# Substitutions in a nanobody against HxlR

The target was the HTH-type transcriptional activator HxlR from Clostridium.

Target sequence: MSETNQKLYNCPIDFTIELISGKWSMWVLWTLQDATLRFGQIRDKIPGITEKMLIQQLKKFESYNIVSRKVYMEVPPKVEYSLTEHGKSLKPIMLSIQQWGNEHLYIQNFPEKKSHSY

Starting nanobody, numbered sequentially along the chain: EVQLVESGGGLVQPGGSLRLSCAASGFTSMRTALIGWVRRAPGKGEELVARLLVFFGMTYYADSVKGRFTISADISKNTAYLQMNSLRVEDTAVYYCARADGNPANPNPPVIWGQGTLVTVSS

The two are predicted to dock like this:
Amino acid sequence: MSETNQKLYNCPIDFTIELISGKWSMWVLWTLQDATLRFGQIRDKIPGITEKMLIQQLKKFESYNIVSRKVYMEVPPKVEYSLTEHGKSLKPIMLSIQQWGNEHLYIQNFPEKKSHSY
Amino acid sequence: EVQLVESGGGLVQPGGSLRLSCAASGFTSMRTALIGWVRRAPGKGEELVARLLVFFGMTYYADSVKGRFTISADISKNTAYLQMNSLRVEDTAVYYCARADGNPANPNPPVIWGQGTLVTVSS
């Protein structure tokens, strides 16, 4: 009865994929990896992210105990975000994905420079 | 308008080192840049030597240069670098830097190329 709103997973891989998939997931995680930041600071570090998308990402990560949201009772209230220890432990996984991708799809981002007459 | 200017090329003996620089002029942030170094040796096609996605620190190196070359960036100077160590005669080429926006909100960004800098490795 007290377990409302928790998602159950049958597969540890499905859990991990849900955490790291998505356009902005890696950008938000990377921004917070060694920092405690307010919402506006995170938004300003990720060019092109909308406030709606950042809110969605932070809520997702908070619900999975990846991001900690701390509210300080002052006027106006101060809200800070940081990675939990659980969230910090994702870094080796992210680096492994980066390495594999770089090694297998590395040439597609810079097509040949147009030939010049000689 | 963004322009790229390479520097640091020159003549060096085999086994030597050079550091190439690629300075951007304009107001484009380097934080999300995708940066590449491409070389063209005399009579040969282009080879992607190294690539960096600045935001993540993600790098790629051609097999021919792995362990000898290092790509890096200094965001505050809007400048990318290619450190080339243990140079060989076959590294002789004109080296071009290239830059594109790596932000996933901007698919297929235009690639901006520099004018190139000559590296000659010779006894």

All structures and outcomes described here were computed, and none rests on a binding measurement.

## 1. Serine at 32, asparagine at 104

The first mutant had serine in place of Thr32 in CDR1 and asparagine in place of Pro104 in CDR3. The threonine had touched target Trp27 and Pro47, and the proline target Lys23, Trp24 and Trp27. Predicted affinity was lower than for the starting nanobody, which remained the reference. No reliable bound arrangement emerged, although losing proline's ring from beside the tryptophans was a plausible cause.

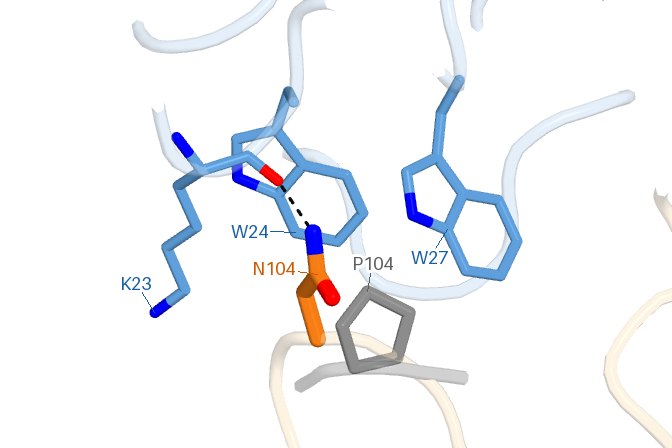
Asparagine in place of Pro104 beside target Lys23, Trp24 and Trp27, with the old side chain gray, the new one orange and target residues blue. Here and below, any dashes link polar atoms that lie close in one sampled model; only those that persist from model to model count as bonds in the text.

## 2. Glutamine at 31, leucine at 56

Glutamine took the place of Arg31, which lay against the like-charged target Lys45, and leucine that of Phe56 in CDR2, which contacted target Met26, Trp27 and Trp30. The pair was predicted to weaken binding. The mutant could not be placed with confidence; any relief of repulsion may have been outweighed by lost aromatic contact.

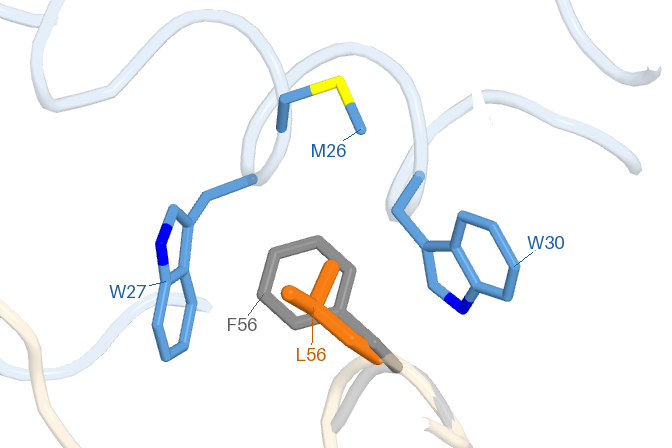
Leucine in place of Phe56, overlaid on the reference pose, with target Met26, Trp27 and Trp30.

## 3. Tyrosine at 51, arginine at 55

This mutant carried tyrosine in place of Arg51 and arginine in place of Phe55. Arg51 had hydrogen-bonded to target Asn102 and touched Asn109 and Phe110, while Phe55 had rested on target Trp27 and Trp30. It came out behind in the prediction, with its binding geometry uncertain. Either disturbing the hydrogen bond or bringing charge onto an aromatic surface could have been responsible.

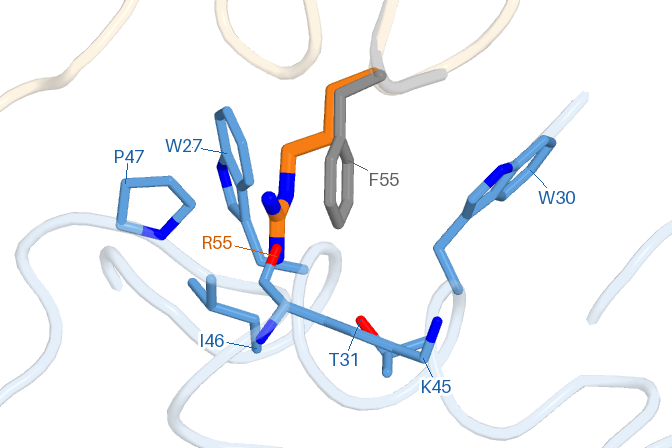
Arginine in place of Phe55, overlaid on the reference pose, near target Trp27, Trp30 and Lys45.

## 4. Threonine at 103

Threonine was introduced in place of Asn103, which had hydrogen-bonded to the backbone of target Pro47. The substitution was predicted to be beneficial, and this mutant became the reference. Thr103 gave up that bond and lay against target Trp24, suggesting that a compact, partly nonpolar side chain suited the site better than an amide.

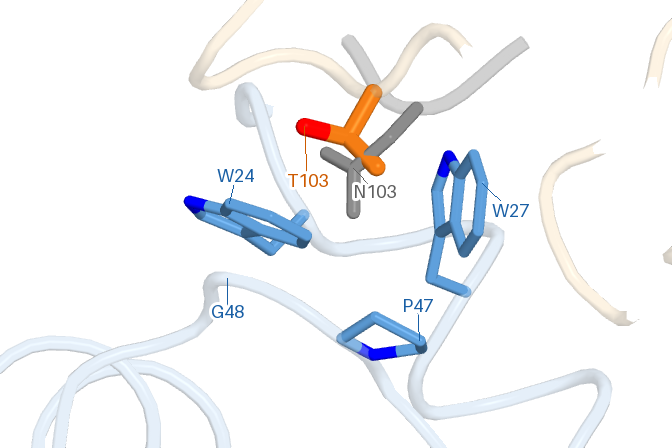
Threonine in place of Asn103, with target Trp24, Trp27, Pro47 and Gly48.

## 5. Tryptophan at 104

Tryptophan stood in place of Pro104, which in the new reference touched target Lys23, Trp24 and Trp27 and made a backbone hydrogen bond to that lysine. Predicted affinity was far lower, and no dependable pose was found. The indole may have been too bulky, or the loop may have needed proline's restricted backbone.

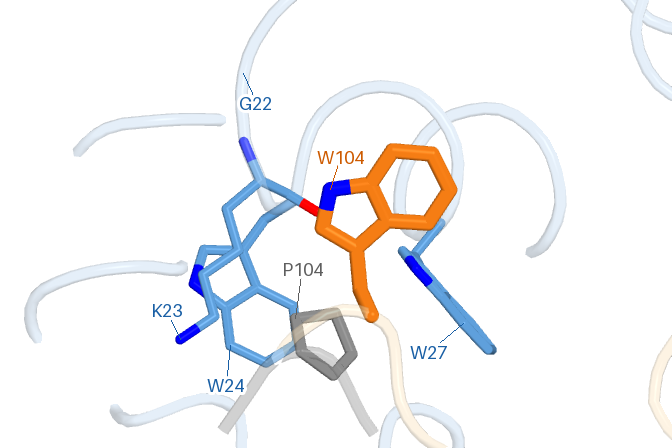
Tryptophan in place of Pro104, with target Lys23, Trp24 and Trp27.

## 6. Tyrosine at 55, valine at 103

Tyrosine in place of Phe55 was combined with valine in place of Thr103. The phenylalanine had contacted target Trp27, Trp30 and Ile46, and the threonine target Trp24. The combination was predicted to be strongly deleterious, and the complex was poorly defined. Adding a hydroxyl in nonpolar surroundings at 55 or removing one at 103 might have been costly.

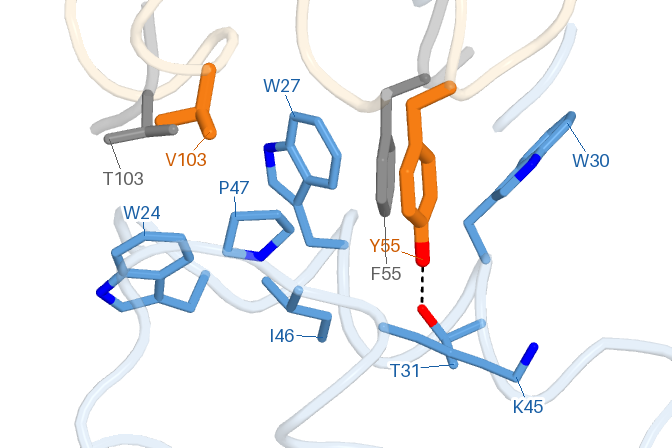
Tyrosine in place of Phe55 and valine in place of Thr103, near target Trp24, Trp27, Trp30 and Ile46.

## 7. Serine at 56, threonine at 105

Serine took the place of Phe56, a neighbor of target Met26, Trp27 and Trp30, and threonine that of Ala105, which touched target Trp24. The mutant came out far behind in the prediction and lacked a credible binding mode. Loss of the aromatic ring was a likely contributor, though its effect could not be separated from that of branching at 105.

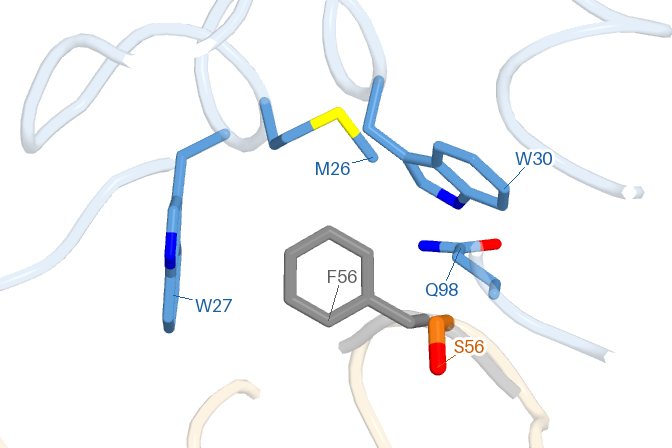
Serine in place of Phe56, overlaid on the reference pose, with target Met26, Trp27, Trp30 and Gln98.

## 8. Serine at 32, leucine at 58

Serine in place of Thr32 was now paired with leucine in place of Met58. The threonine had touched target Trp27 and Pro47, and the methionine target Gln98 and Asn102. The pair was predicted to strengthen binding and was carried forward. Both positions kept their partners, while binder Thr103 gained contact with target Pro47. A smaller residue at 32 or a less flexible one at 58 may have improved the fit.

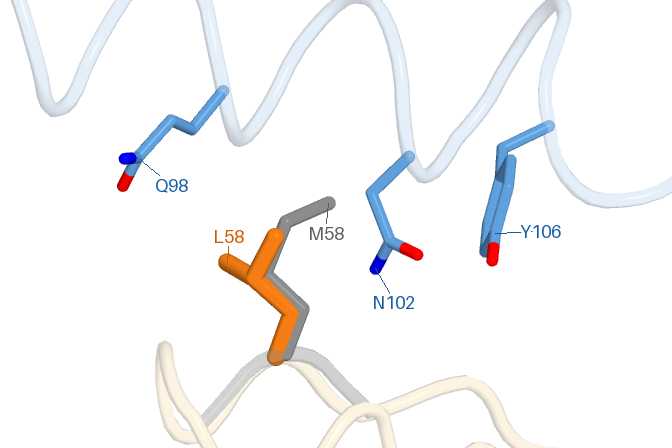
Leucine in place of Met58, with target Gln98, Asn102 and Tyr106.

## 9. Glycine at 103, aspartate at 104

CDR3 received glycine in place of Thr103 and aspartate in place of Pro104. Together the old residues had covered target Lys23, Trp24, Trp27 and Pro47. These substitutions were predicted to diminish binding greatly. No trustworthy pose remained, perhaps because a looser, charged loop matched the tryptophan surface poorly.

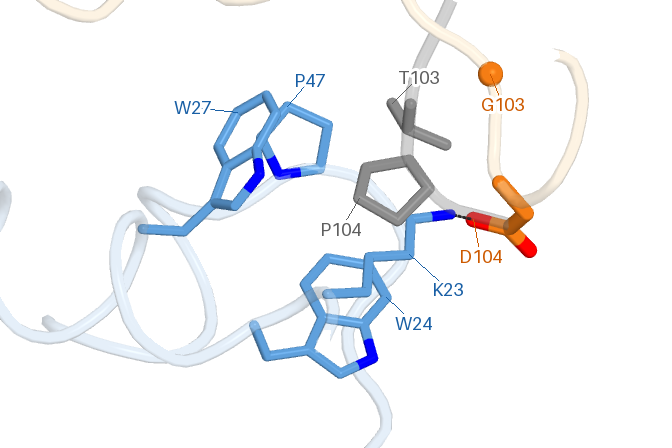
Glycine in place of Thr103 and aspartate in place of Pro104, with target Lys23, Trp24, Trp27 and Pro47.

## 10. Threonine at 32, glycine at 103

Threonine returned in place of Ser32, beside target Trp27 and Pro47, with glycine in place of Thr103, which had touched target Trp24 and Pro47. Predicted affinity was much lower. Position 32 kept its contacts and binder Arg51 gained one with target Phe110, but Gly103 only grazed target Trp27. Lost packing and greater loop freedom at 103 probably contributed.

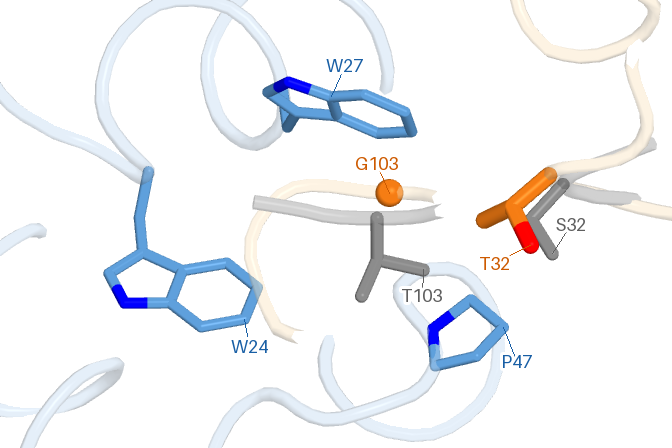
Threonine in place of Ser32 and glycine in place of Thr103, with target Trp24, Trp27 and Pro47.

## 11. Phenylalanine at 103, leucine at 105

This mutant had phenylalanine in place of Thr103 and leucine in place of Ala105. Both old residues had touched target Trp24, and the threonine also target Pro47. It came out behind in the prediction. Phe103 lay against target Trp27 instead, while Leu105 contacted target Trp24 and Gly48 and made a backbone hydrogen bond to Lys23. Added hydrophobic bulk apparently did not compensate for threonine's fit.

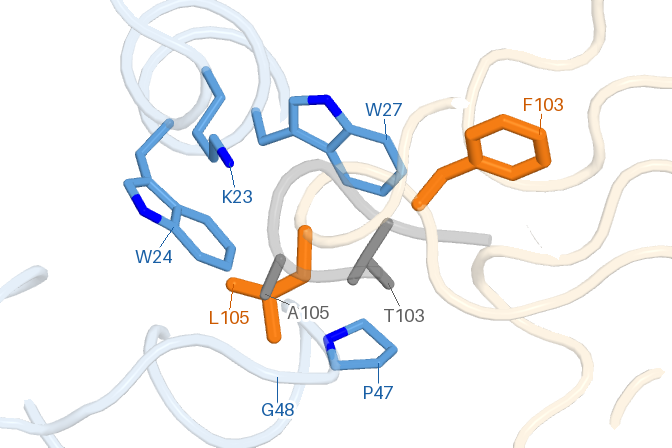
Phenylalanine in place of Thr103 and leucine in place of Ala105, near target Lys23, Trp24, Trp27 and Gly48.

## 12. Asparagine at 34, phenylalanine at 53

Asparagine took the place of Leu34, which touched target Phe110, and phenylalanine that of Leu53, which had no consistent partner on the target. The pair was predicted to boost binding and entered the reference. Asn34 preserved the old contact, and Phe53 reached target Leu105. That added nonpolar contact could explain the gain, although neither substitution was tested alone.

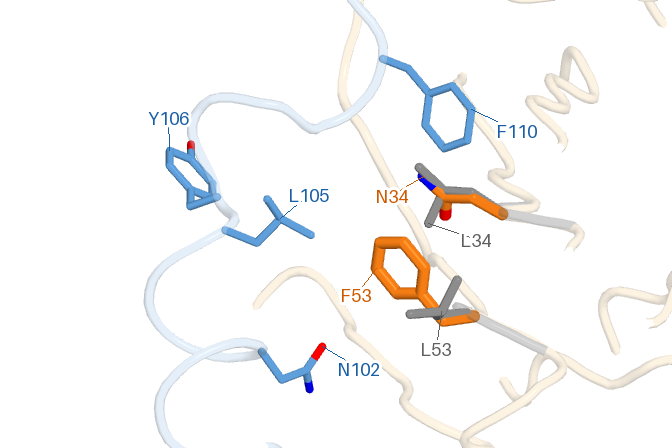
Asparagine in place of Leu34 and phenylalanine in place of Leu53, with target Asn102, Leu105, Tyr106 and Phe110.

## 13. Alanine at 32, isoleucine at 102

Alanine in place of Ser32 accompanied isoleucine in place of Gly102. The serine had contacted target Trp27 and Pro47, whereas the glycine only brushed that tryptophan. The change was predicted to be neutral and was not retained. Ala32 kept only the proline contact, and Ile102 remained peripheral. Elsewhere, binder Phe55 reached target Pro47, and binder Arg40 touched target Tyr118 and hydrogen-bonded to the His116 backbone. Gains and losses may have cancelled.

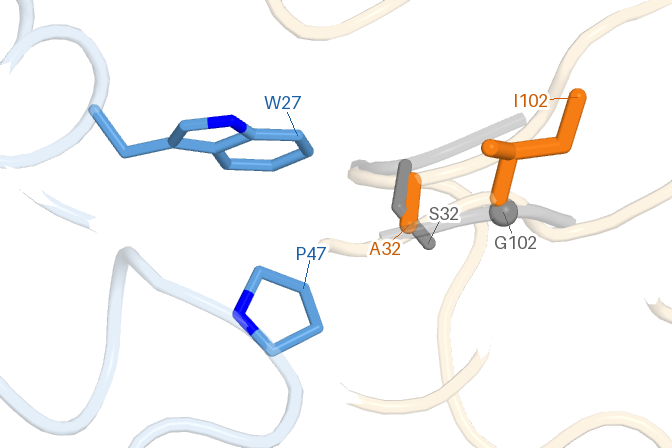
Alanine in place of Ser32 and isoleucine in place of Gly102, with target Trp27 and Pro47.

## 14. Threonine at 32, serine at 103

Threonine stood in place of Ser32, next to target Trp27 and Pro47, and serine in place of Thr103, next to target Trp24 and Pro47. The exchange was predicted to be deleterious. Thr32 kept the same partners, but Ser103 made only glancing contacts, and binder Phe55 lost a backbone hydrogen bond to target Trp30. This was consistent with a packing role for threonine's methyl group at 103.

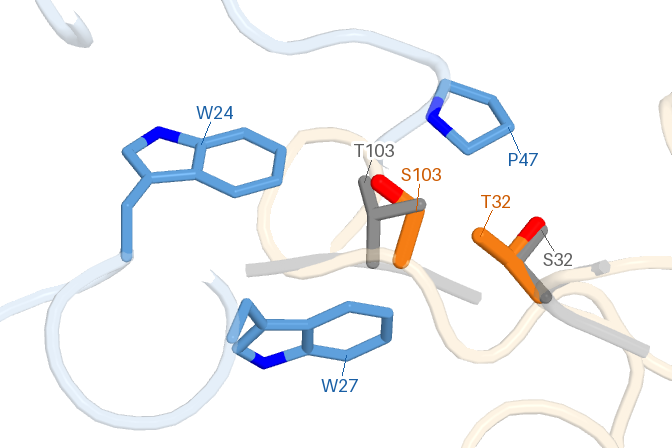
Threonine in place of Ser32 and serine in place of Thr103, with target Trp24, Trp27 and Pro47.

## 15. Serine at 58, aspartate at 105

Serine took the place of Leu58, which lay on target Gln98 and Asn102, and aspartate that of Ala105, beside target Trp24. Predicted affinity was lower. Ser58 nevertheless hydrogen-bonded to target Gln98, Asp105 formed a salt bridge with target Lys23, and binder Phe56 traded packing against that glutamine for a backbone hydrogen bond. The new polar bonds may not have repaid the costs of shedding water and losing nonpolar surface.

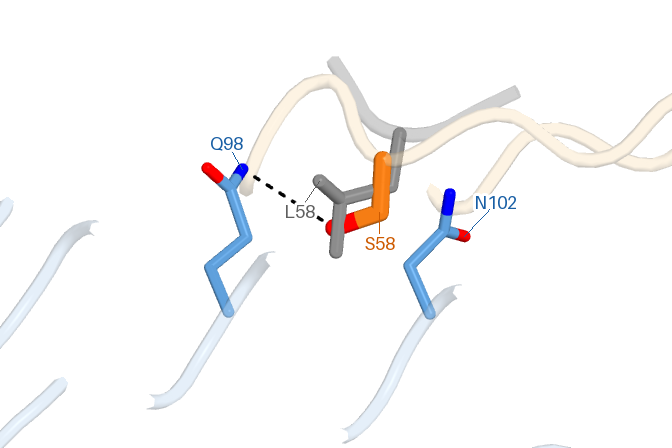
Serine in place of Leu58, with target Gln98 and Asn102.

## 16. Tryptophan at 32, methionine at 55

Tryptophan in place of Ser32 was combined with methionine in place of Phe55. The serine had touched target Trp27 and Pro47, and the phenylalanine target Trp27, Trp30 and Ile46. The pair was predicted to weaken binding severely, leaving no convincing placement on the target. Crowding at 32 may have compounded the loss of the ring at 55.

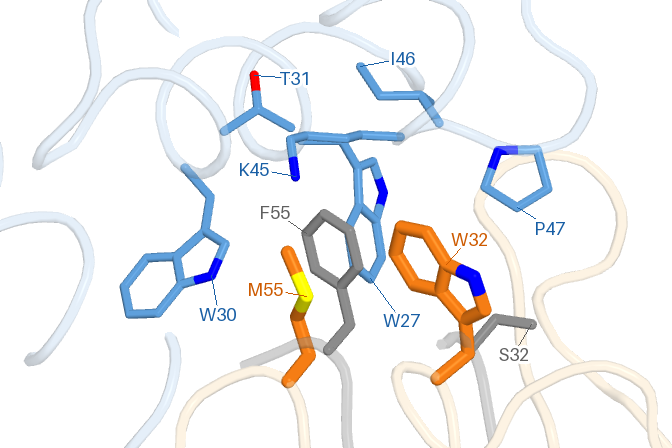
Tryptophan in place of Ser32 and methionine in place of Phe55, near target Trp27, Trp30, Ile46 and Pro47.

## 17. Methionine at 55

Methionine in place of Phe55 was then examined alone, at the same site among target Trp27, Trp30 and Ile46. It came out behind the reference in the prediction, though by less than the double mutant, implying that Trp32 had added its own penalty. Met55 kept the contact with target Trp27 and the backbone hydrogen bond to Trp30, but no longer packed against Trp30 or Ile46. A flexible chain seemingly could not cover the same surface as a flat ring. Binder Arg40 also gained contact with target Tyr118.

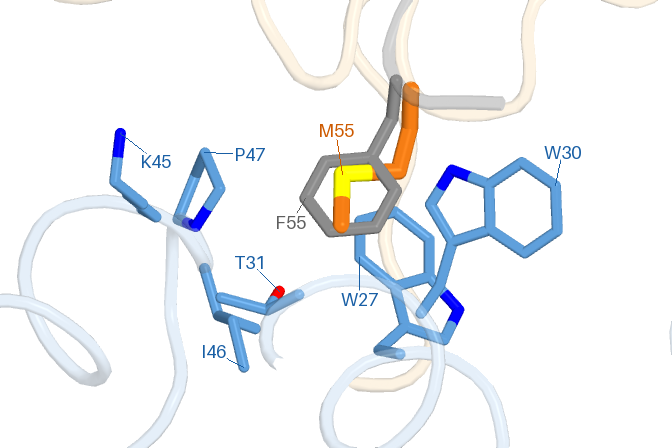
Methionine in place of Phe55, near target Trp27, Trp30 and Ile46.

## 18. Threonine at 56

Threonine was introduced in place of Phe56, which in this reference contacted target Trp27, Trp30 and Gln98. The substitution was predicted to diminish binding sharply. Thr56 still touched target Trp30 and Gln98, and hydrogen-bonded to the latter, but lost Trp27, while binder Phe55 lost target Ile46. The ring at 56 therefore seemed both to cover the tryptophans and to position its neighbor.

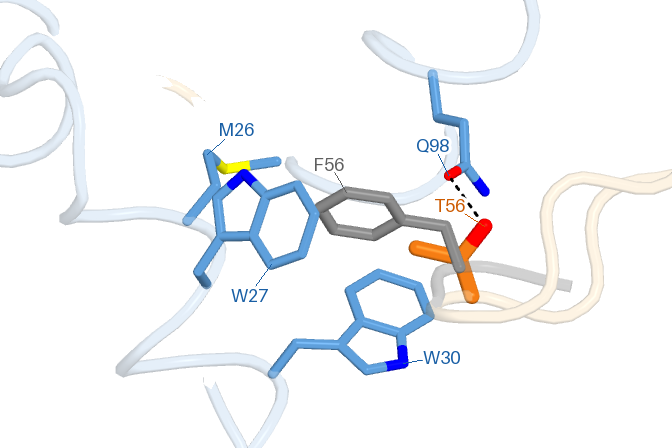
Threonine in place of Phe56, with target Met26, Trp27, Trp30 and Gln98.

## What the predictions favored

The best design was mutant 12, which differed from the start by Ser32, Asn34, Phe53, Leu58 and Thr103. Its predicted affinity was far higher than the starting nanobody's, and its interface was modelled with moderate confidence.

Final sequence: EVQLVESGGGLVQPGGSLRLSCAASGFTSMRSANIGWVRRAPGKGEELVARLFVFFGLTYYADSVKGRFTISADISKNTAYLQMNSLRVEDTAVYYCARADGTPANPNPPVIWGQGTLVTVSS

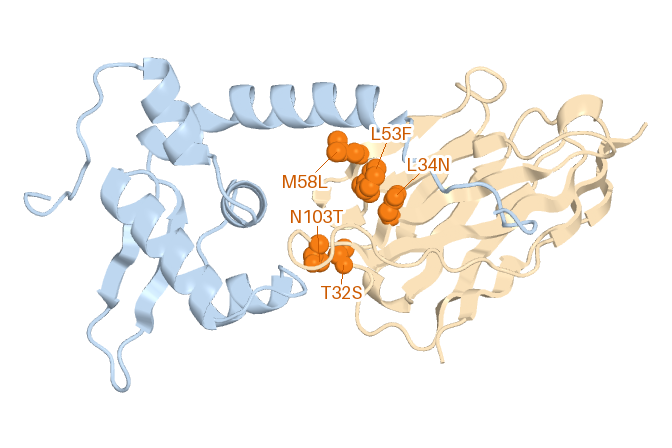
The final complex, with the target pale blue, the binder pale orange and side chains that differ from the start as orange spheres.

The predictions favored close, largely nonpolar coverage of target Trp24, Trp27 and Trp30. On the binder, this meant phenylalanines at 55 and 56, threonine at 103, proline at 104, and small residues at 32 and 105. Single substitutions supported the first four choices; the others rested on paired changes.

Along the target stretch from Gln98 to Phe110, the favored binder offered leucine at 58, phenylalanine at 53, asparagine at 34 and a hydrogen-bonding arginine at 51, again on paired evidence.

The predictions disfavored mutants that removed either ring at 55 or 56, replaced Pro104, put great bulk at 32, or gave 103 a much larger or a smaller side chain. An added hydrogen bond or salt bridge did not rescue mutants that had given up well-fitted nonpolar contact.